The starting design is a 119-residue nanobody that sits across a helix and the neighbouring strands of its target, a bacterial pyridoxamine 5'-phosphate oxidase N-terminal domain-containing protein. All structures here, and all judgements of stronger, weaker or unchanged binding, are computed rather than measured.

Target sequence: MIDEAVRAVLAQEGSAAFVTQGPGGPHLVATWQSYLRVLDDATLAFPAGGYRKTEENLRAGSPVQMILGAKEPRASGYRLSGRAELQADTPIHAELKQRFPWCRAAVVLHVTQVEKVLG

Starting nanobody: QVQLQESGGGLVQAGGSLRLSCAASGSVSSIAYSGWYRQAPGKEREFVAAIFRDGYITYRDSVKGRFTISRDNAKNTVYLQMNSLKPEDTAVYYCAALRFAGGRSSNYWGQGTQVTVSS

Here is the predicted structure of the unmutated complex.
């Protein structure tokens, strides 16, 4: 899932945009690619601090689609699809909080599909 | 499919030390992190320390500098060295492991070992 090619994109500076679904329709927000912590070949975590509507959508079971991209060393982009959970007061949250003191919870994204969308 | 066996709890005077051990068996290659939680009477279970598969270590702030987590991969065993113990460290300590499977987080817990710190 999250192979060497995807990891190479995550190593570059850039935004990671992702969408959740809620009663008002899709809600698009962003994080930074450098904030994404790869936990295994199908799992990422990143900090949640100000994602109020996004957090509501996740608690309601919304699917997640996330776009990653980099121009260097080679232009490439990926869509990661899956489901996410919010974790508070766990080791994953504690790790993110060391880097991001504003982190109120960890978003743990369980990736079920990776599609190349650029390059 | 992960079994956790704890040992090393007991009674100790304030300022003293204890070393907890947690041996893991079963599907141990898929563990994302393992570590320790604790629960004092009338309080919620709280994270204490964890070591991730890639070696990253995190601590609850109140134990940082006093407790040290370590791992022996050959024995599938995680240790918690607890120094400078205080009465507020009194709790049941639980070994915990997190595994990602089926698109979700699966937590495994040991039976717990009592640590009592007398003044």

Numbering runs sequentially along each chain, with no antibody scheme. The binder's Tyr33, Phe47, Ala50, Phe52 and Thr58 gather around Pro91 on the target helix, while its Tyr56 rests on target Glu95 and its Asp54 forms a salt bridge with target Arg37. From CDR3, Phe100 covers the target's Leu39, Thr43 and His110, and Ser105 hydrogen-bonds to the target's Glu85 and Gln87. Each round modifies the incumbent, the best design so far.

Round 1 combines A50D and T58D in CDR2. It seems from the prediction that this variant binds far less strongly than the starting design. Both original residues touch target Pro91, and Thr58 also meets target Ala94. The variant cannot be placed reliably, plausibly because carboxylates are costly to bury against this nonpolar patch.

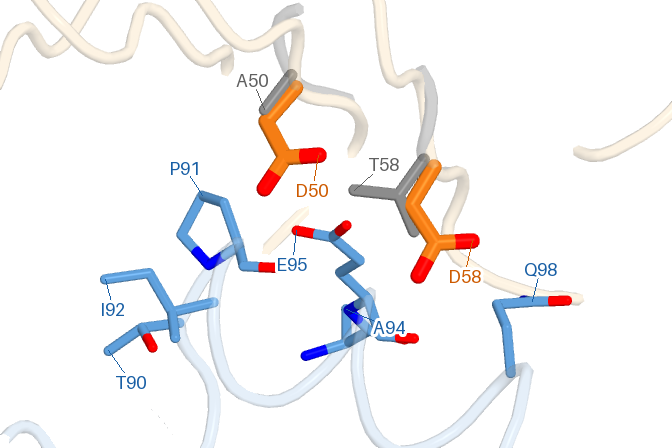
A50D and T58D laid onto the earlier pose, with old side chains gray, new ones orange and target residues, including Pro91, Ala94 and Glu95, blue. In every panel, a dashed line is a polar contact in that particular model; the text counts only contacts that most of the models share.

Round 2 pairs Y59G in CDR2 with F100P in CDR3. Against this target, the variant is predicted to be a far worse binder than the incumbent. Tyr59 has no steady contact, whereas Phe100 covers the target's strands. No dependable pose emerges; losing that cover or altering either loop's backbone could be responsible.

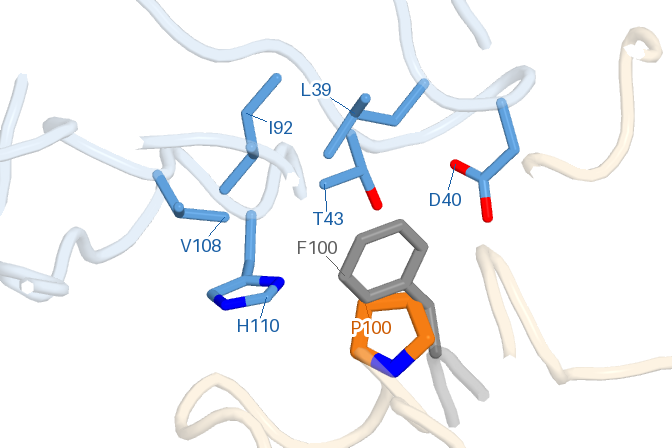
F100P beside target Leu39, Thr43 and His110.

Round 3 tries Y33R in CDR1. For predicted binding, the substitution is very harmful. Tyrosine lies against target Pro91 and Ile92, and with arginine the binding position is uncertain. A long, charged side chain probably suits these hydrophobic neighbours poorly.

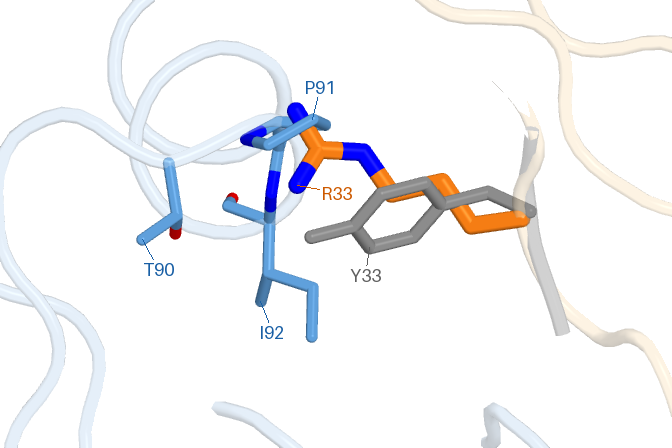
Y33R laid onto the earlier pose, near target Thr90, Pro91 and Ile92.

Round 4 makes F100T and G103S in CDR3. Basically, the pair pushes computed binding sharply downward. Gly103 only grazes target His110, so the loss of Phe100's broad contact is the likelier cause, but the variant has no trustworthy pose and the effects are not separated.

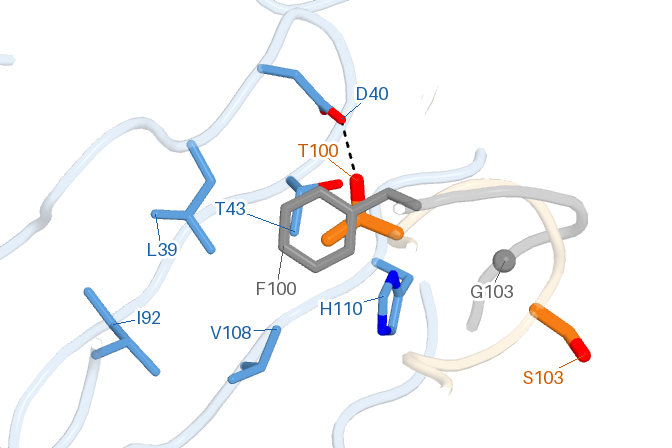
F100T and G103S with target Leu39, Thr43 and His110.

Round 5 tests Y56V in CDR2. The modelled variant appears to bind far more strongly than the incumbent, and replaces it. Valine touches target Glu95 just as tyrosine does, but the backbone of binder Ile57 now hydrogen-bonds to target Gln98, and binder Phe100 reaches target Ile92. The smaller side chain may let the nanobody settle closer to the helix.

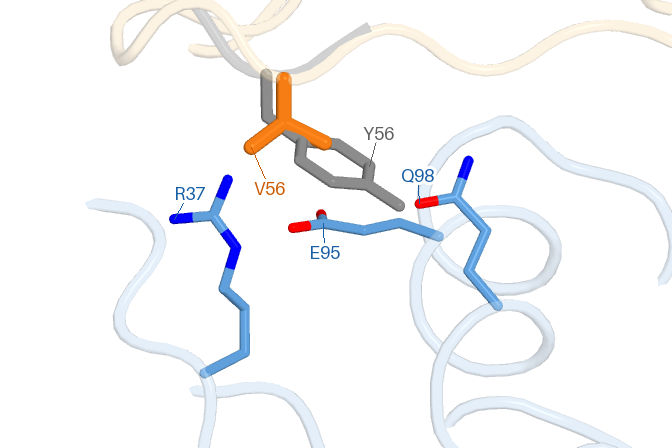
Y56V among target Arg37, Glu95 and Gln98.

Round 6 introduces T58V in CDR2. This variant is a better predicted binder of the target and becomes the incumbent. Valine keeps threonine's contacts with target Ala94 and Glu95 and adds Pro91. Exchanging a hydroxyl for a methyl preserves the shape and likely matches the nonpolar helix face better.

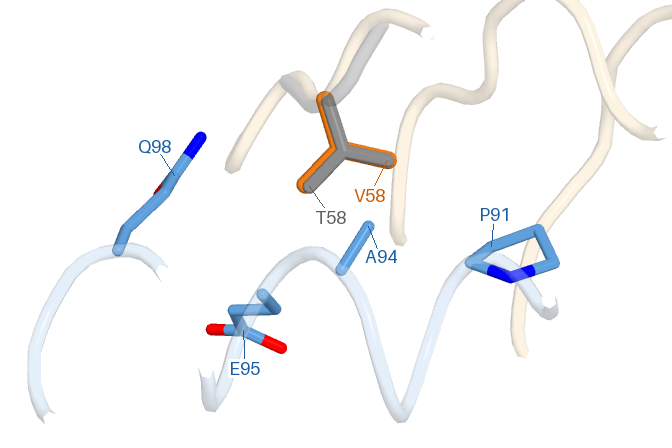
T58V facing target Pro91, Ala94 and Glu95.

Round 7 joins Y33A in CDR1 with N107L in CDR3. For modelled binding, the pair is beneficial, and both are carried forward. Ala33 keeps target Pro91 but gives up Ile92, while Leu107 brushes target Thr90 and Pro91, where asparagine has no steady contact.

Elsewhere, the binder's framework Tyr37 gains packing and a hydrogen bond to the backbone of target Asp89, and its Val56 meets target Arg37. Binder Phe47 leaves target Thr90 and Pro91, and binder Ile57 loses its bond to target Gln98. This suggests a small reseating of the nanobody, which cannot be credited to either substitution alone.

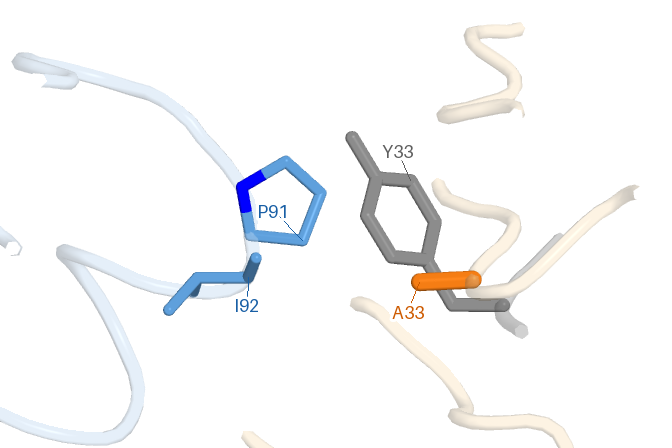
Y33A next to target Pro91 and Ile92.

Round 8 applies Y59T in CDR2. Essentially, it moves predicted binding nowhere, so the incumbent stays. Either residue hydrogen-bonds to target Gln98 through its backbone, which may explain why the ring is dispensable. Binder Val56 loses touch with target Glu95 at no evident cost.

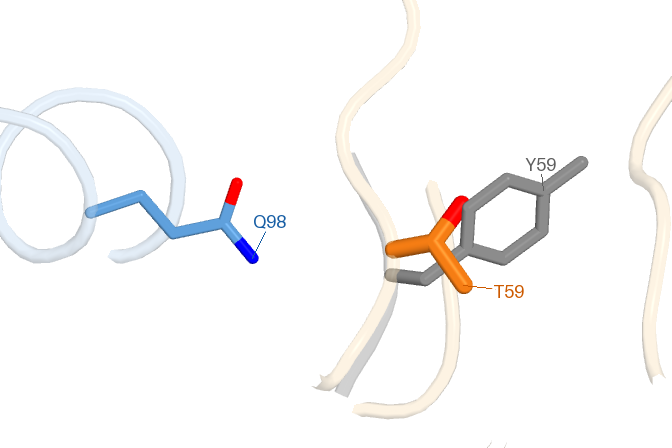
Y59T alongside target Gln98.

Round 9 tries F100I in CDR3. It seems from the model that this variant binds about as strongly as the incumbent, which is retained. Phenylalanine contacts target Leu39, Thr43, Ile92 and His110; isoleucine keeps only Thr43, and binder Ser105 loses its bond to target His110. The contacts do not explain this tolerance, though isoleucine is still hydrophobic.

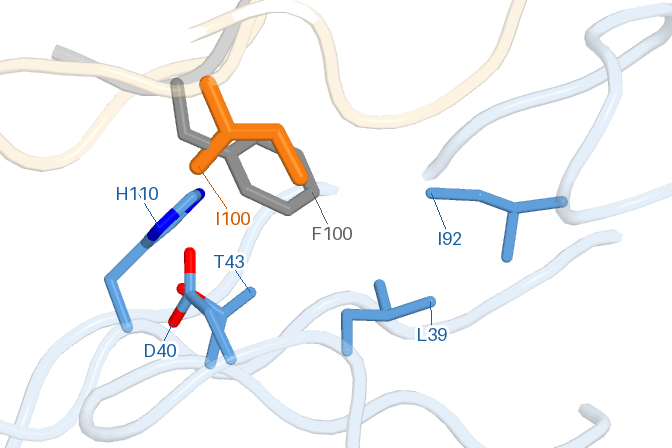
F100I amid target Leu39, Thr43, Ile92 and His110.

Round 10 makes D54S in CDR2. Toward the target, the variant is expected to be a much worse binder than the incumbent. Neutral serine cannot replace aspartate's salt bridge to target Arg37, and no reliable pose remains, suggesting that the charge pair anchors this loop.

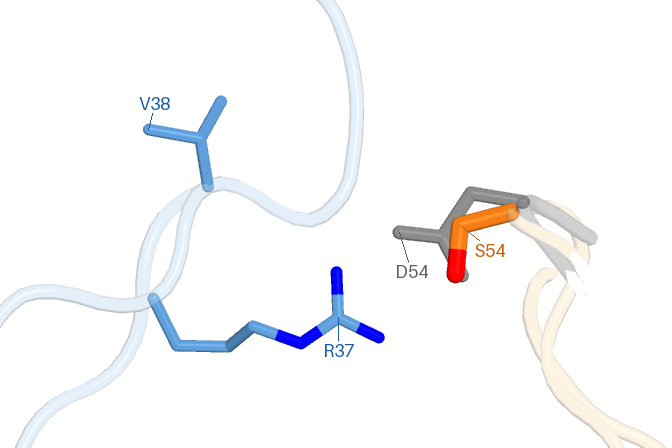
D54S laid onto the earlier pose, by target Arg37 and Val38.

Round 11 tests S105H in CDR3. For computed binding, this is highly damaging. Serine hydrogen-bonds to target Glu85, Gln87 and His110, with a backbone bond to Glu85 as well. The variant's placement is uncertain, perhaps because a ring cannot fit where the small hydroxyl sits.

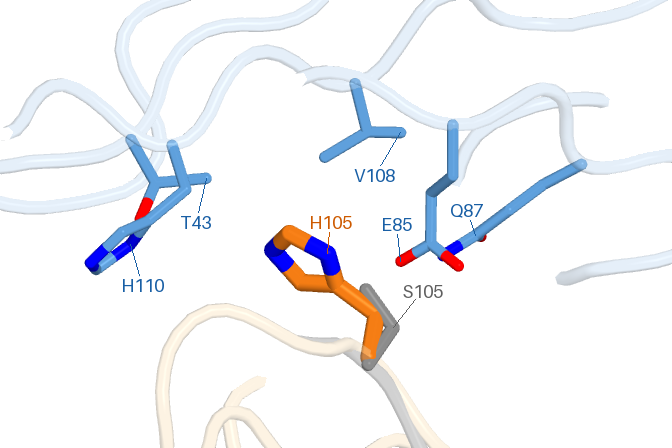
S105H near target Glu85, Gln87 and His110.

Round 12 introduces G103Q in CDR3. Basically, it leaves predicted binding where it is, and the incumbent stands. Glycine hardly reaches target His110, whereas glutamine rests against both His110 and Thr112. Binder Ser105 loses its bond to target His110, however, so gain and loss may cancel.

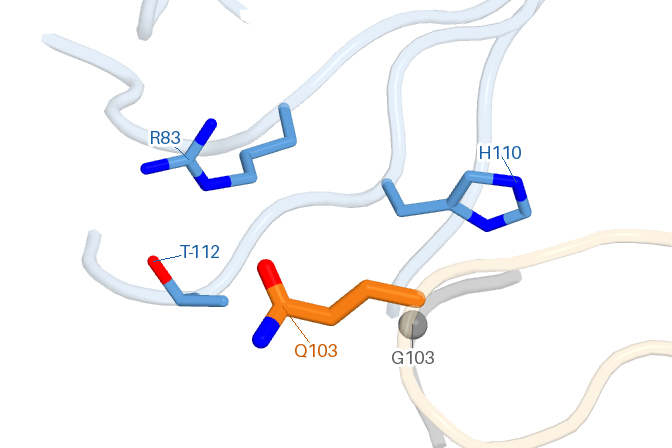
G103Q with target Arg83, His110 and Thr112.

Round 13 applies S105R. The variant appears, computationally, to bind far less strongly than the incumbent. Although arginine might in principle pair with target Glu85, it yields no credible pose. As with histidine, bulk probably disrupts serine's short hydrogen bonds.

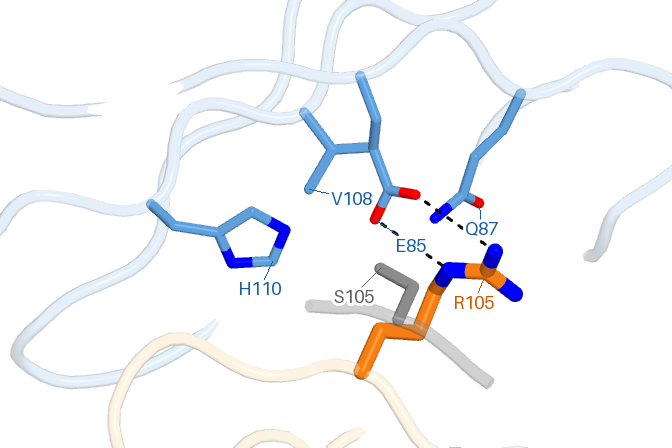
S105R beside target Glu85, Gln87, Val108 and His110.

Round 14 tries F52Y in CDR2. Regarding the target, this variant is a far worse predicted binder than the incumbent. The ring still contacts target Leu39, Pro91, Ile92 and Glu95, and tyrosine adds hydrogen bonds to Glu95 and the backbone of Pro91 and Ile92. Binder Val56 loses target Glu95, but that also happens harmlessly with Y59T. The contacts offer no clear explanation; burying the hydroxyl may cost more than its bonds return.

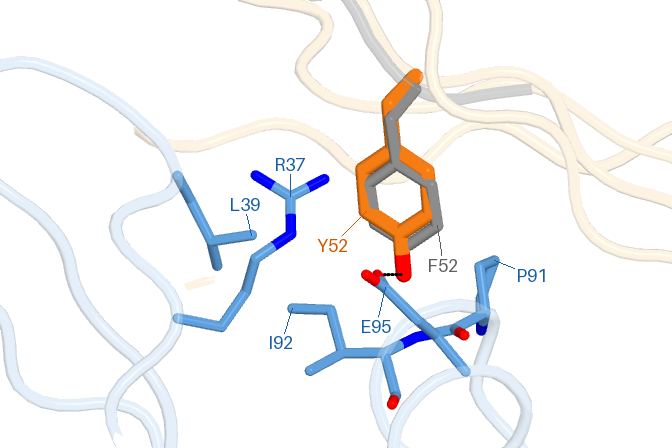
F52Y among target Leu39, Pro91, Ile92 and Glu95.

Round 15 combines V58L and F100T. For expected binding, the combination is very harmful. Leu58 retains valine's contacts with target Ala94, Glu95 and Gln98, while Thr100 trades all the ring's packing for a hydrogen bond to target Asp40. Binder Ala50 also parts from target Pro91, and binder Val56 from target Arg37 and Glu95. Lost hydrophobic cover is a plausible cause, though the larger leucine may contribute.

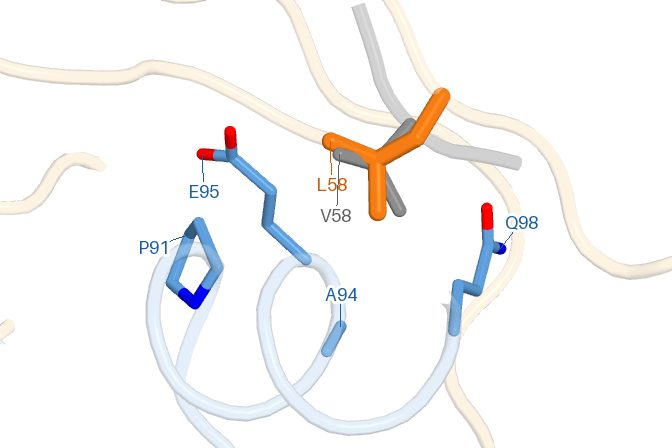
V58L facing target Pro91, Ala94, Glu95 and Gln98.

Round 16 makes D54L. In short, it drives modelled binding steeply downward. Leucine cannot form the salt bridge to target Arg37, and the pose becomes unreliable. Since small, polar serine fares similarly, the missing negative charge is the likely common cause.

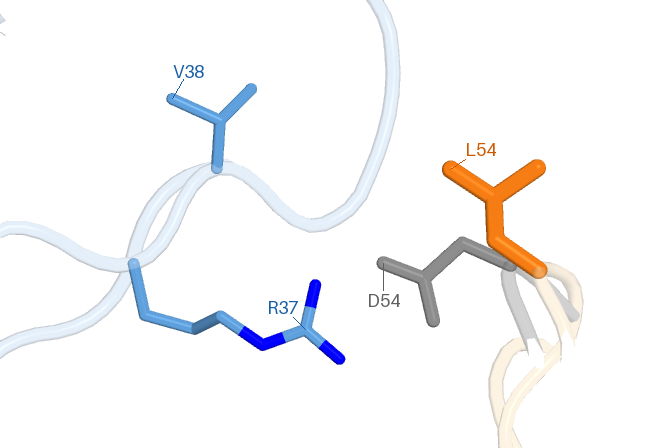
D54L laid onto the earlier pose, near target Arg37 and Val38.

Round 17 pairs Y59I with S105L. It seems from the prediction that the variant binds much less strongly than the incumbent. Ile59 only skims target Gln98, without the backbone bond. Leu105 makes backbone bonds to target Glu85 and Gln87 and touches Val108, but lacks serine's side-chain bonds. Binder Phe100 loses target Ile92 and His110, while binder Tyr37 and Leu107 gain packing against target Pro91 and Thr90 respectively. The lost hydroxyl is a reasonable suspect, though neither substitution is tested alone.

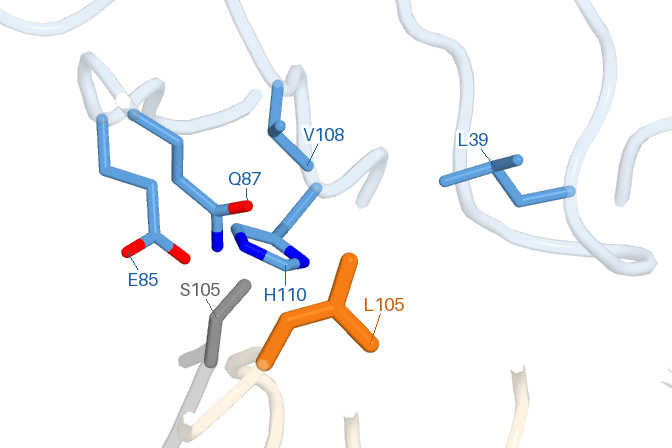
S105L with target Glu85, Gln87, Val108 and His110.

The best design overall comes from round 7 and carries Y33A, Y56V, T58V and N107L. It is predicted to bind far better than the start, with a confidently modelled interface.

Final nanobody: QVQLQESGGGLVQAGGSLRLSCAASGSVSSIAASGWYRQAPGKEREFVAAIFRDGVIVYRDSVKGRFTISRDNAKNTVYLQMNSLKPEDTAVYYCAALRFAGGRSSLYWGQGTQVTVSS

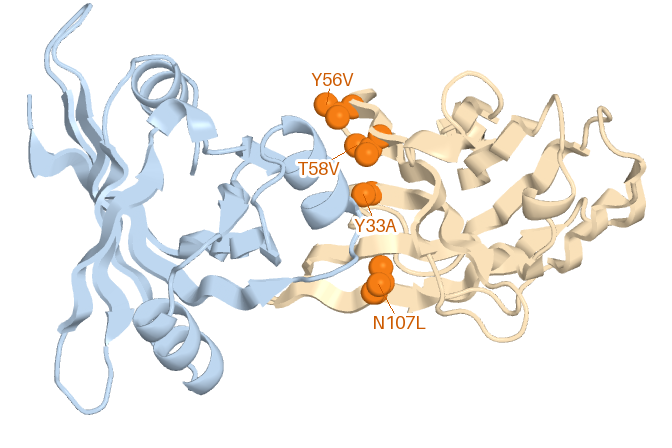
The whole final complex, with the target pale blue, the binder pale orange and side chains that differ from the start as orange spheres.

The predictions favor a binder that meets the target helix from Pro91 to Gln98 with compact, nonpolar side chains: valine at 56 and 58, alanine at 50, and alanine at 33 when paired with leucine at 107. Beside them, binder position 52 does better with phenylalanine than tyrosine, and the binder's Phe47 and Leu98 cover target Ala94 and Ile92. Binder Tyr37 and the backbone at 59 add hydrogen bonds to target Asp89 and Gln98.

On the strands, the predictions favor aspartate at 54 for target Arg37, a sizeable hydrophobic residue such as phenylalanine or isoleucine at 100, and a small serine at 105 for target Glu85, Gln87 and His110. Threonine at 59 and glutamine at 103 are tolerated without gain. The changes to avoid are charges facing target Pro91, a neutral residue at 54, a hydroxyl on the ring at 52, bulk at 105 and, judging only from paired substitutions, threonine or proline at 100.